Interviewer: The target is a DUF3168 domain-containing protein from Massilia.

Target sequence: MTPHEQIRLVLGELAGGRVFPGIADAGTPTPYVTFQVIGGPPINFITGEVPAKRFMRVQINVWSDTSIEAFEVVEQVENAFHAEKVLQMEVLTNPSDTYDELTEHRGAMQEFQLFL

Starting nanobody, numbered sequentially along the chain: QVQLVESGGGLVQPGGSLRLSCAASGSIVSDYSHGWYRQAPGKQRELVAHITKRGYAAYADSVKGRFTISRDNAKNTVYLQMNSLKPEDTAVYYCNEESFTRLPSGRLSLKPGDSWGQGTQVTVSS

Predicted complex (target, then binder):
Amino acid sequence: MTPHEQIRLVLGELAGGRVFPGIADAGTPTPYVTFQVIGGPPINFITGEVPAKRFMRVQINVWSDTSIEAFEVVEQVENAFHAEKVLQMEVLTNPSDTYDELTEHRGAMQEFQLFL
Amino acid sequence: QVQLVESGGGLVQPGGSLRLSCAASGSIVSDYSHGWYRQAPGKQRELVAHITKRGYAAYADSVKGRFTISRDNAKNTVYLQMNSLKPEDTAVYYCNEESFTRLPSGRLSLKPGDSWGQGTQVTVSS
């Protein structure tokens, strides 16, 4: 299972299932979640094997008509990652405001380290 | 049942600052999300600031950058620091313990608790 597939599986019921890698389709109803897997430090075995999983930095963006809803949904994202013990989640940032000028949606952005 | 007591309101000139307090009893503030609401004469009560159970703060657009919600767990108190006050901020301010229900659509439905305090009056006038 790819890192993107694992994230979608874990977050699948949040925002009515509207969880997208990268960019959501135009006209997607709020709330919705977009995410980017930014990578992370490689794990190199002495034997030259490629590890099955790696620690990766994941940026989560929750989009809504209001910042208050966006921040509550991103807290539920954090709760969902925390509940999946195999992800070994660490919070890298507190949620912060963001804004999409094209959609005029309010965003809550938060970054996590996940073992994917 | 939770009891919430608001204080710290007053009369202030435009550009001034006030700090509101919401002392809670009958609950532990870190177990709940909280909101500051305001109601101007003839208007509906509106949510302006929100703090999640994890302590993350979010704001209505009209107050973002000027107001700061915070929580002191040791004093069981929620605060609202209001800076750069404007005449349109004139209202009675209330705090509330909130819950959210996730609707089938994925929208979160905010459910203010049934217990409201008396509120504290904030008046911004030149």
């Amino acid at each position: 299972m790819t890192p993107h597939e694992q994230i979608r599986l874990v977050l699948g019921e949040l925002a009515g299932g509207r969880v997208f890698p990268g960019i959501a389709d135009a006209g997607t109803p709020t709330p919705y979640v977009t995410f980017q897997v930014i990578g992370g430090p490689p794990i190199n075995f002495i034997t030259g094997e490629v590890p099955a999983k790696r620690f990766m930095r994941v940026q989560i963006n929750v989009w809504s008509d209001t910042s208050i809803e966006a921040f509550e949904v991103v807290e539920q994202v954090e709760n969902a990652f925390h509940a999946e013990k195999v992800l070994q989640m660490e919070v890298l940032t507190n949620p912060s405001d963001t804004y999409d000028e094209l959609t005029e949606h309010r965003g809550a952005m938060q970054e996590f380290q996940l073992f994917l | 049942q939770v009891q919430l007591v608001e204080s710290g309101g007053g009369l202030v000139q435009p550009g001034g600052s006030l700090r509101l307090s919401c002392a809670a009893s009958g609950s532990i503030v870190s177990d709940y999300s909280h909101g500051w609401y305001r109601q101007a004469p003839g208007k509906q009560r509106e949510l302006v600031a929100h703090i999640t159970k994890r302590g993350y703060a979010a704001y209505a657009d009209s107050v973002k950058g000027r107001f700061t919600i915070s929580r002191d767990n040791a004093k069981n108190t929620v605060y609202l620091q209001m800076n750069s006050l404007k005449p349109e901020d004139t209202a009675v301010y209330y705090c509330n313990e909130e819950s959210f229900t996730r609707l089938p659509s994925g929208r979160l439905s905010l459910k203010p608790g049934d217990s409201w305090g008396q509120g504290t009056q904030v008046t911004v006038s030149s």

All structures and outcomes here are computed rather than measured, with each mutation's effect inferred from a prediction of the interface.

The first variant is Tyr56Arg, in the nanobody's CDR2. How does it fare?

Designer: It ranks far worse than the starting design. Tyr56 hydrogen-bonds to the target's Glu78 and Gln110 and rests against Glu78, Asn94 and Pro95. With arginine, no reliable binding mode emerges. A positive charge might seem suited to Glu78, but a flexible chain probably cannot replace a flat ring with a well-placed hydroxyl.

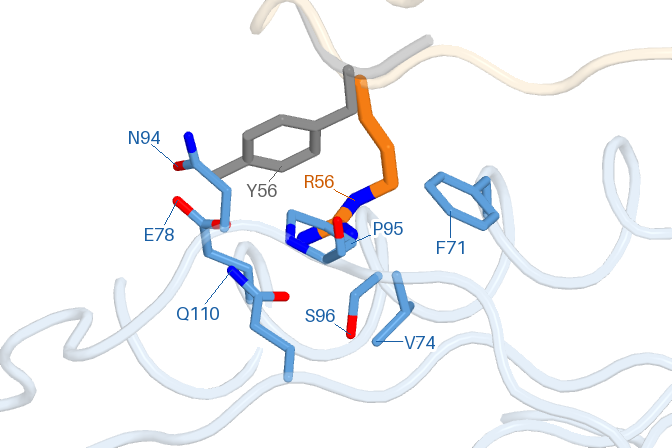
Tyr56Arg overlaid on the starting pose near target Glu78, Asn94, Pro95 and Gln110, with the old side chain gray, the new one orange and target residues blue. The close-ups each come from a single predicted structure, whose polar contacts are dashed; the text follows the consensus of the predictions, so the two can differ.

Interviewer: What about Phe100Asn, in CDR3?

Designer: That is expected to be a much weaker binder. Phe100 lies against the target's Glu72, whereas the asparagine variant has no dependable placement on the target. A polar amide may suit this spot poorly, since the stem of a glutamate side chain is nonpolar.

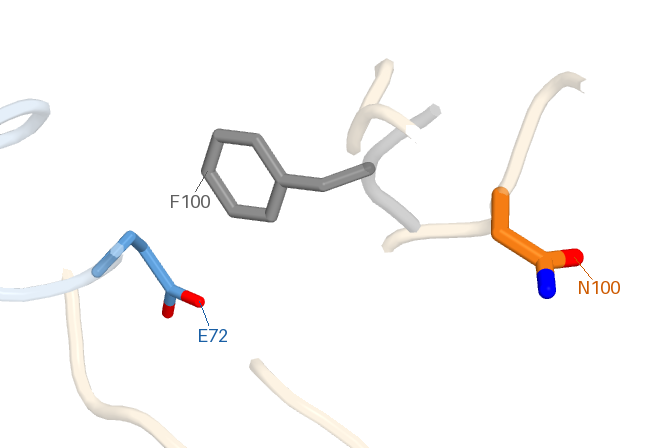
Phe100Asn overlaid on the starting pose beside target Glu72.

Interviewer: And Tyr56Arg together with Ala57Thr?

Designer: The pair ranks far worse than the starting design. The nanobody's Ala57 only grazes the target's Phe71, and the variant's position on the target is uncertain. Tyr56Arg does similar damage alone, so we can say only that threonine does not rescue it.

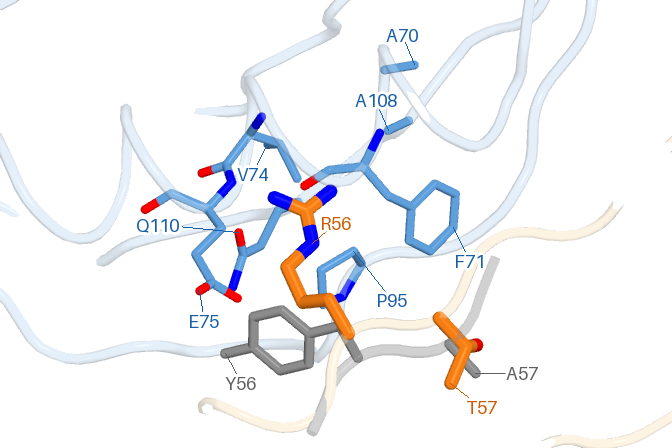
Tyr56Arg and Ala57Thr overlaid on the starting pose near target Phe71, Glu75, Pro95 and Gln110.

Interviewer: Suppose Tyr56Arg is paired with Ser105Arg, in CDR3.

Designer: This ranks worse than the starting design, and the nanobody docks differently. Arg56 forms a salt bridge with the target's Asp65, away from the tyrosine's site. The backbone hydrogen bond from Ser105 to the target's Arg18 is gone, and Arg105 merely brushes the target's Gln59. The new salt bridge apparently does not make up for the original arrangement.

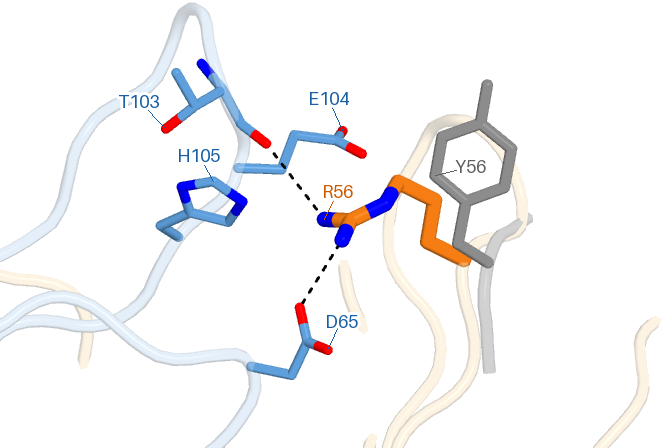
Tyr56Arg, with the old binder overlaid on the new pose, near target Asp65, Thr103, Glu104 and His105.

Interviewer: How does Tyr56Lys do?

Designer: A much weaker binder is predicted, with no well-defined complex. Like arginine, lysine offers charge and flexibility in place of the ring that covers the target's Asn94 and Pro95. Charge alone seems a poor substitute. The starting design remains the current lead.

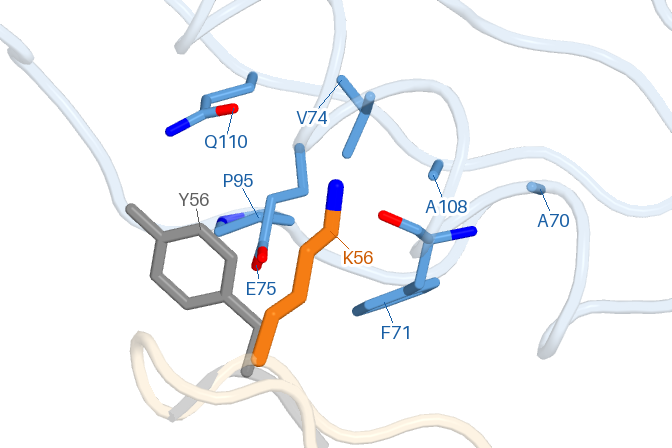
Tyr56Lys overlaid on the starting pose near target Phe71, Glu75, Pro95 and Gln110.

Interviewer: What happens with Pro112Gly, in CDR3?

Designer: It ranks better and becomes the current lead. Neither proline nor glycine makes lasting contact with the target. Elsewhere in the loop, though, Arg107 gains a salt bridge with the target's Asp65, and Leu108 settles against the target's Glu69. Proline restricts the backbone while glycine frees it, so the loop may now seat itself more comfortably.

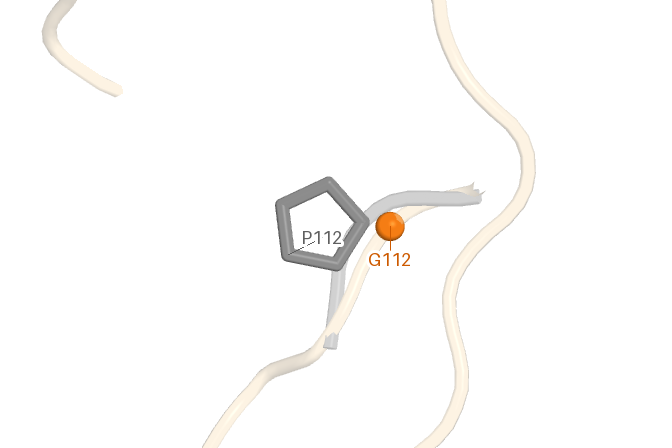
Close-up of Pro112Gly, with no target residue near enough to be drawn.

Interviewer: Building on that, what does Ser99Thr do in the same loop?

Designer: The ranking is essentially unchanged, so it is not carried forward. Neither side chain steadily engages the target, and threonine just adds a methyl group. A hydrogen bond appears between the nanobody's Arg102 and the target's Gln76, but brings no clear benefit.

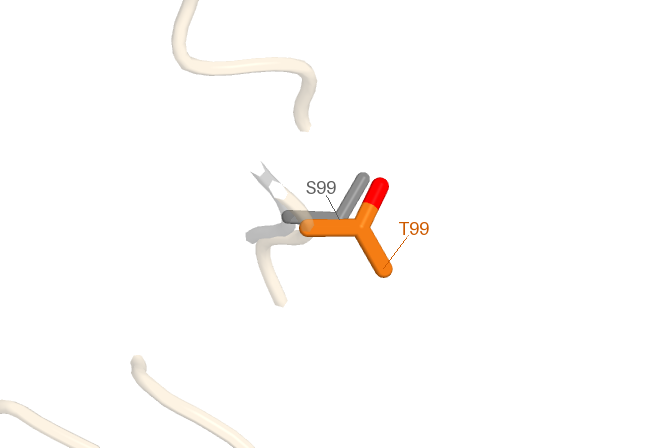
Close-up of Ser99Thr, with no target residue within drawing range.

Interviewer: And Phe100Ala with Arg102Met, both in CDR3?

Designer: Together they are expected to give a stronger binder, and this is now the current lead. Arg102 only skims the target's Leu14 and Gln76, whereas methionine lies across Glu72, Val73 and Gln76 on the target helix. Ala100 still meets Glu72, although the nanobody's Leu108 loses touch with Val73.

An uncharged, greasy chain plausibly suits that patch, but neither mutation can be credited separately. Position 100 evidently needs no ring in this setting, so the earlier trouble with asparagine may reflect polarity more than size.

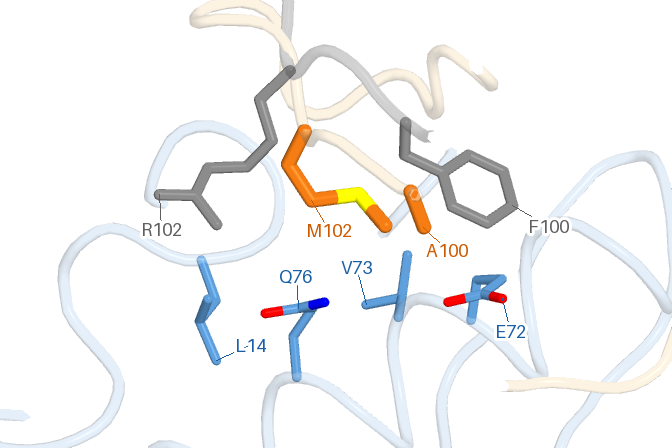
Arg102Met and Phe100Ala with target Leu14, Glu72, Val73 and Gln76.

Interviewer: What does Tyr56Phe do to the current lead?

Designer: It ranks far worse. The ring still covers the target's Asn94 and Pro95, but both the hydrogen bond and the packing with Glu78 disappear. In the framework, Lys64 also stops resting against the target's Asp97. Since only the hydroxyl is removed, this suggests that the site wants the whole tyrosine, polar tip included.

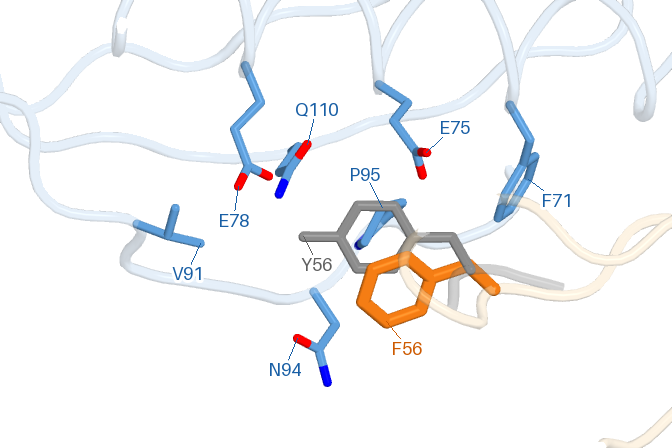
Tyr56Phe with target Glu78, Asn94, Pro95 and Gln110.

Interviewer: How about Ala58Gln, also in CDR2?

Designer: Predicted binding is much weaker. Ala58 nestles against the target's Ser67, Ile68 and Phe71, and glutamine keeps only Phe71. The nanobody's Lys64 loses its hydrogen bond to Ser67 and its packing against Asp97, and Ala100 leaves the target's Glu72. A new hydrogen bond from the nanobody's Ser33 to Glu72 does not compensate. The longer, polar side chain probably pries open a close fit.

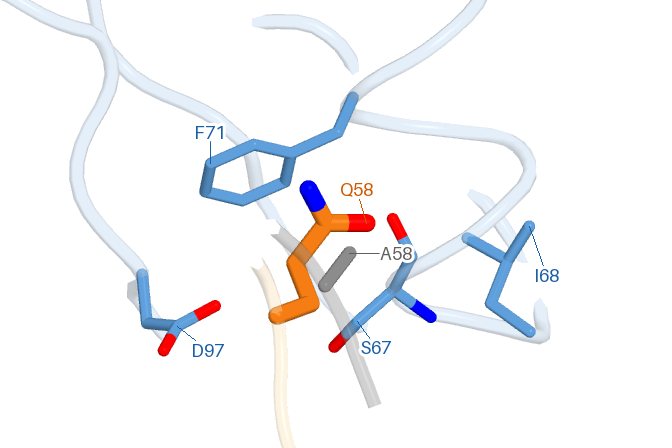
Ala58Gln with target Ser67, Ile68, Phe71 and Asp97.

Interviewer: Take Thr52Tyr in CDR2 with Leu108Val in CDR3.

Designer: That combination ranks far worse, and no trustworthy complex is predicted. In the current lead, Thr52 sits against the target's Glu72 and Glu75 and hydrogen-bonds to the latter. Leu108 contacts the target's Glu69 and Glu72, with a backbone hydrogen bond to Glu69. Tyrosine may be too bulky or valine too short, and the variant cannot tell us which.

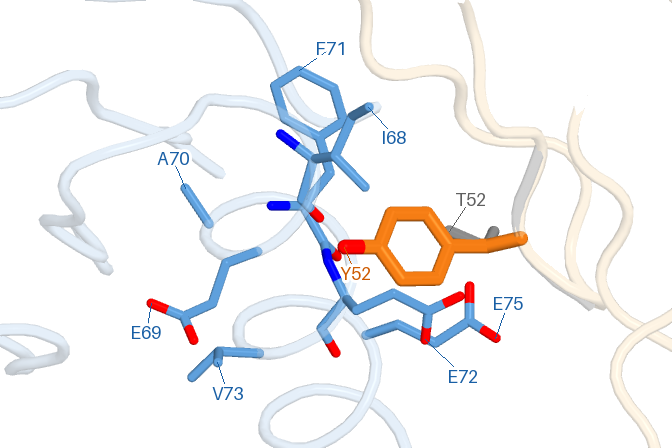
Thr52Tyr overlaid on the earlier pose near target Phe71, Glu72 and Glu75.

Interviewer: What comes of Met102Phe, in CDR3?

Designer: It is expected to be a stronger binder and takes over as the current lead. Phenylalanine covers the same target residues as methionine: Glu72, Val73 and Gln76. The nanobody's Arg107 also gains packing against the target's Thr30. A broad, rigid ring may fill the patch more fully than a flexible chain, though the unchanged partners do not establish that.

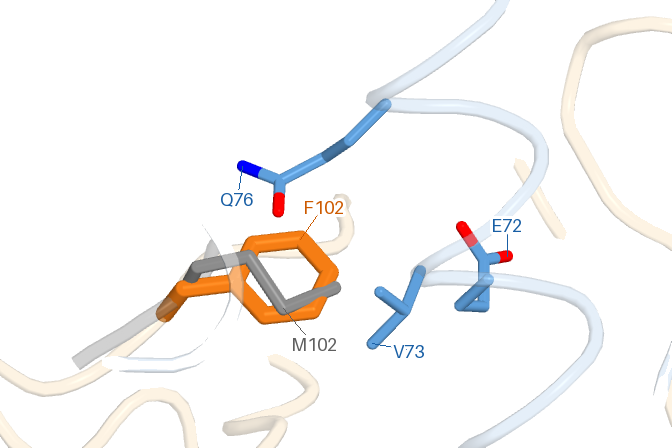
Met102Phe with target Glu72, Val73 and Gln76.

Interviewer: And Arg54Ser with Ala58Gln, both in CDR2?

Designer: They rank far worse than the current lead, leaving the docking unresolved. Arg54 lies along the target's Glu75 and Glu78, forms a salt bridge with Glu78 and hydrogen-bonds to Asn79, while its backbone bonds to Glu75. Serine has neither that reach nor that charge. However, Ala58Gln is already very costly alone in an earlier lead, so the serine's share is unknown.

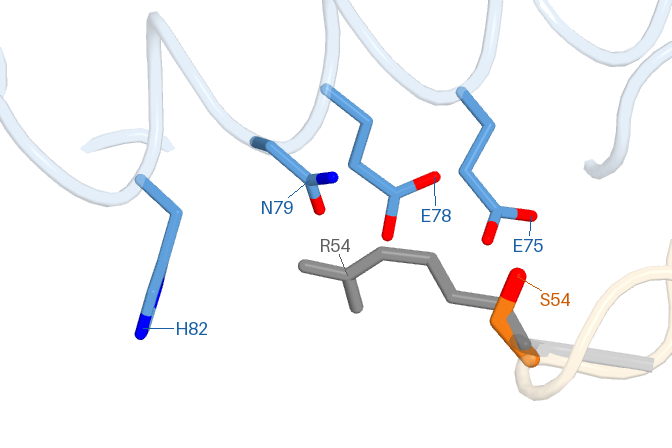
Arg54Ser overlaid on the earlier pose near target Glu75, Glu78, Asn79 and His82.

Interviewer: How does His50Leu in CDR2 fare with Phe102Gly in CDR3?

Designer: The prediction is a much weaker binder without a settled pose. His50 rests on the target's Ile68 and Glu72 and hydrogen-bonds to Glu72, which leucine's side chain cannot do. Glycine removes the ring covering the target's Glu72, Val73 and Gln76. Either loss could matter, and their effects cannot be separated.

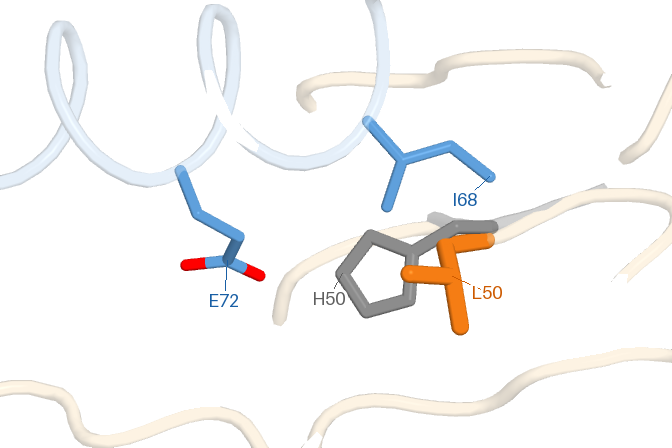
His50Leu overlaid on the earlier pose beside target Ile68 and Glu72.

Interviewer: What about Gly106Leu, in CDR3?

Designer: It ranks far worse, with no convincing fit to the target. The nanobody's Gly106 passes lightly by the target's Ala15, Gly16, Arg18, Pro31, Glu69 and Val73. Such light contact need not mean spare room. Leucine may collide with those neighbors, or the loop may need a backbone shape that favors glycine.

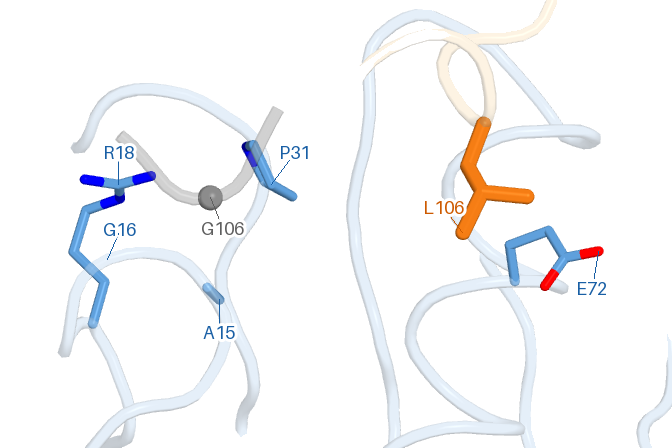
Gly106Leu overlaid on the earlier pose near target Ala15, Gly16, Arg18 and Pro31.

Interviewer: And Ser33Ile in CDR1 with Tyr59Trp in CDR2?

Designer: This variant is expected to bind far more weakly, and its placement is unreliable. Ser33 makes only glancing contact with the target's Glu72, as does Tyr59 with the target's Ser67 and Ile68. Both replacements add bulk and might cause crowding, but these faint contacts do not explain the size of the drop.

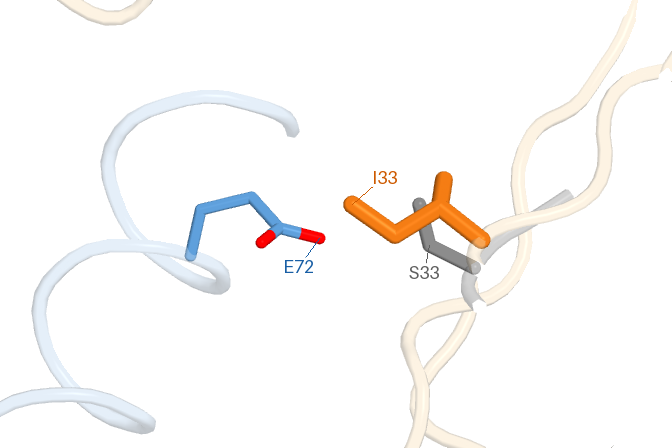
Ser33Ile beside target Glu72.

Interviewer: What does Thr52Arg do, in CDR2?

Designer: It ranks far worse than the current lead, and no clear binding mode remains. Threonine fits against the target's Glu72 and Glu75 and hydrogen-bonds to Glu75. Arginine complements their charge but is probably too long for the space. That agrees with the Thr52Tyr pairing, which also puts a large side chain here.

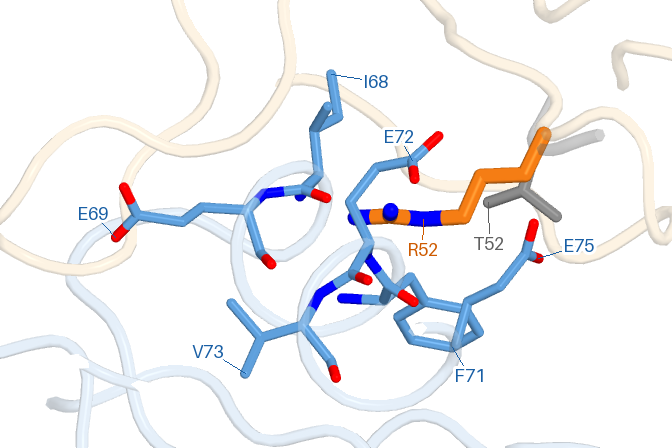
Thr52Arg overlaid on the earlier pose near target Phe71, Glu72 and Glu75.

Interviewer: Which design comes out best overall?

Designer: The one carrying Phe100Ala, Arg102Phe and Pro112Gly. It ranks far better than the starting design and has a confidently predicted interface, though whether it really binds is unknown.

Final sequence: QVQLVESGGGLVQPGGSLRLSCAASGSIVSDYSHGWYRQAPGKQRELVAHITKRGYAAYADSVKGRFTISRDNAKNTVYLQMNSLKPEDTAVYYCNEESATFLPSGRLSLKGGDSWGQGTQVTVSS

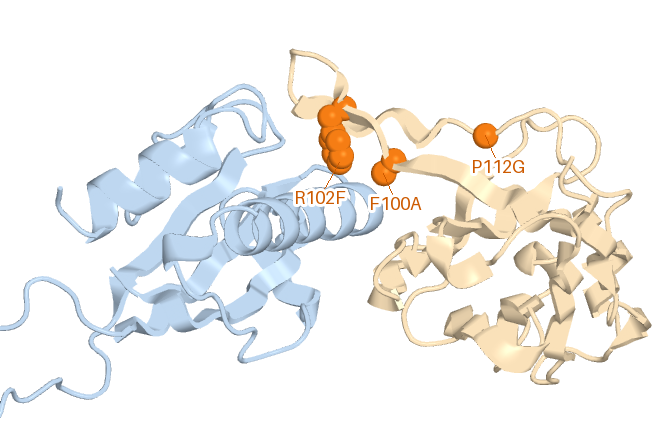
The final complex, with the target pale blue, the nanobody pale orange and side chains that differ from the start as orange spheres.

Interviewer: So what does this target want from a binder?

Designer: The predictions favor a close fit along its glutamate-rich helix, from Ser67 to Asn79. In the nanobody's CDR2, they favor tyrosine at 56, with its ring on the target's Asn94 and Pro95 and its hydroxyl at Glu78, and compact side chains at 52 and 58. His50 and Arg54 supply polar bonds to the target's Glu72 and Glu78, though neither is tested alone. The framework adds Leu47 against the target's Ile68, and salt bridges from Asp61 and Lys64 to the target's Arg106 and Asp97, respectively.

In CDR3, they favor a hydrophobic side chain at 102, with phenylalanine ahead of methionine, alongside alanine at 100 and glycines at 106 and 112. The nanobody's Arg107 pairs with the target's Asp65 and Glu69, while Leu108 rests on Glu69 and Glu72.

They disfavor asparagine at 100, losing the hydroxyl at 56, and extra bulk at 52, 58 or 106. They also argue against adding positive charge simply because the helix is acidic: at 52 and 56, shape and hydrogen bonding appear to matter more.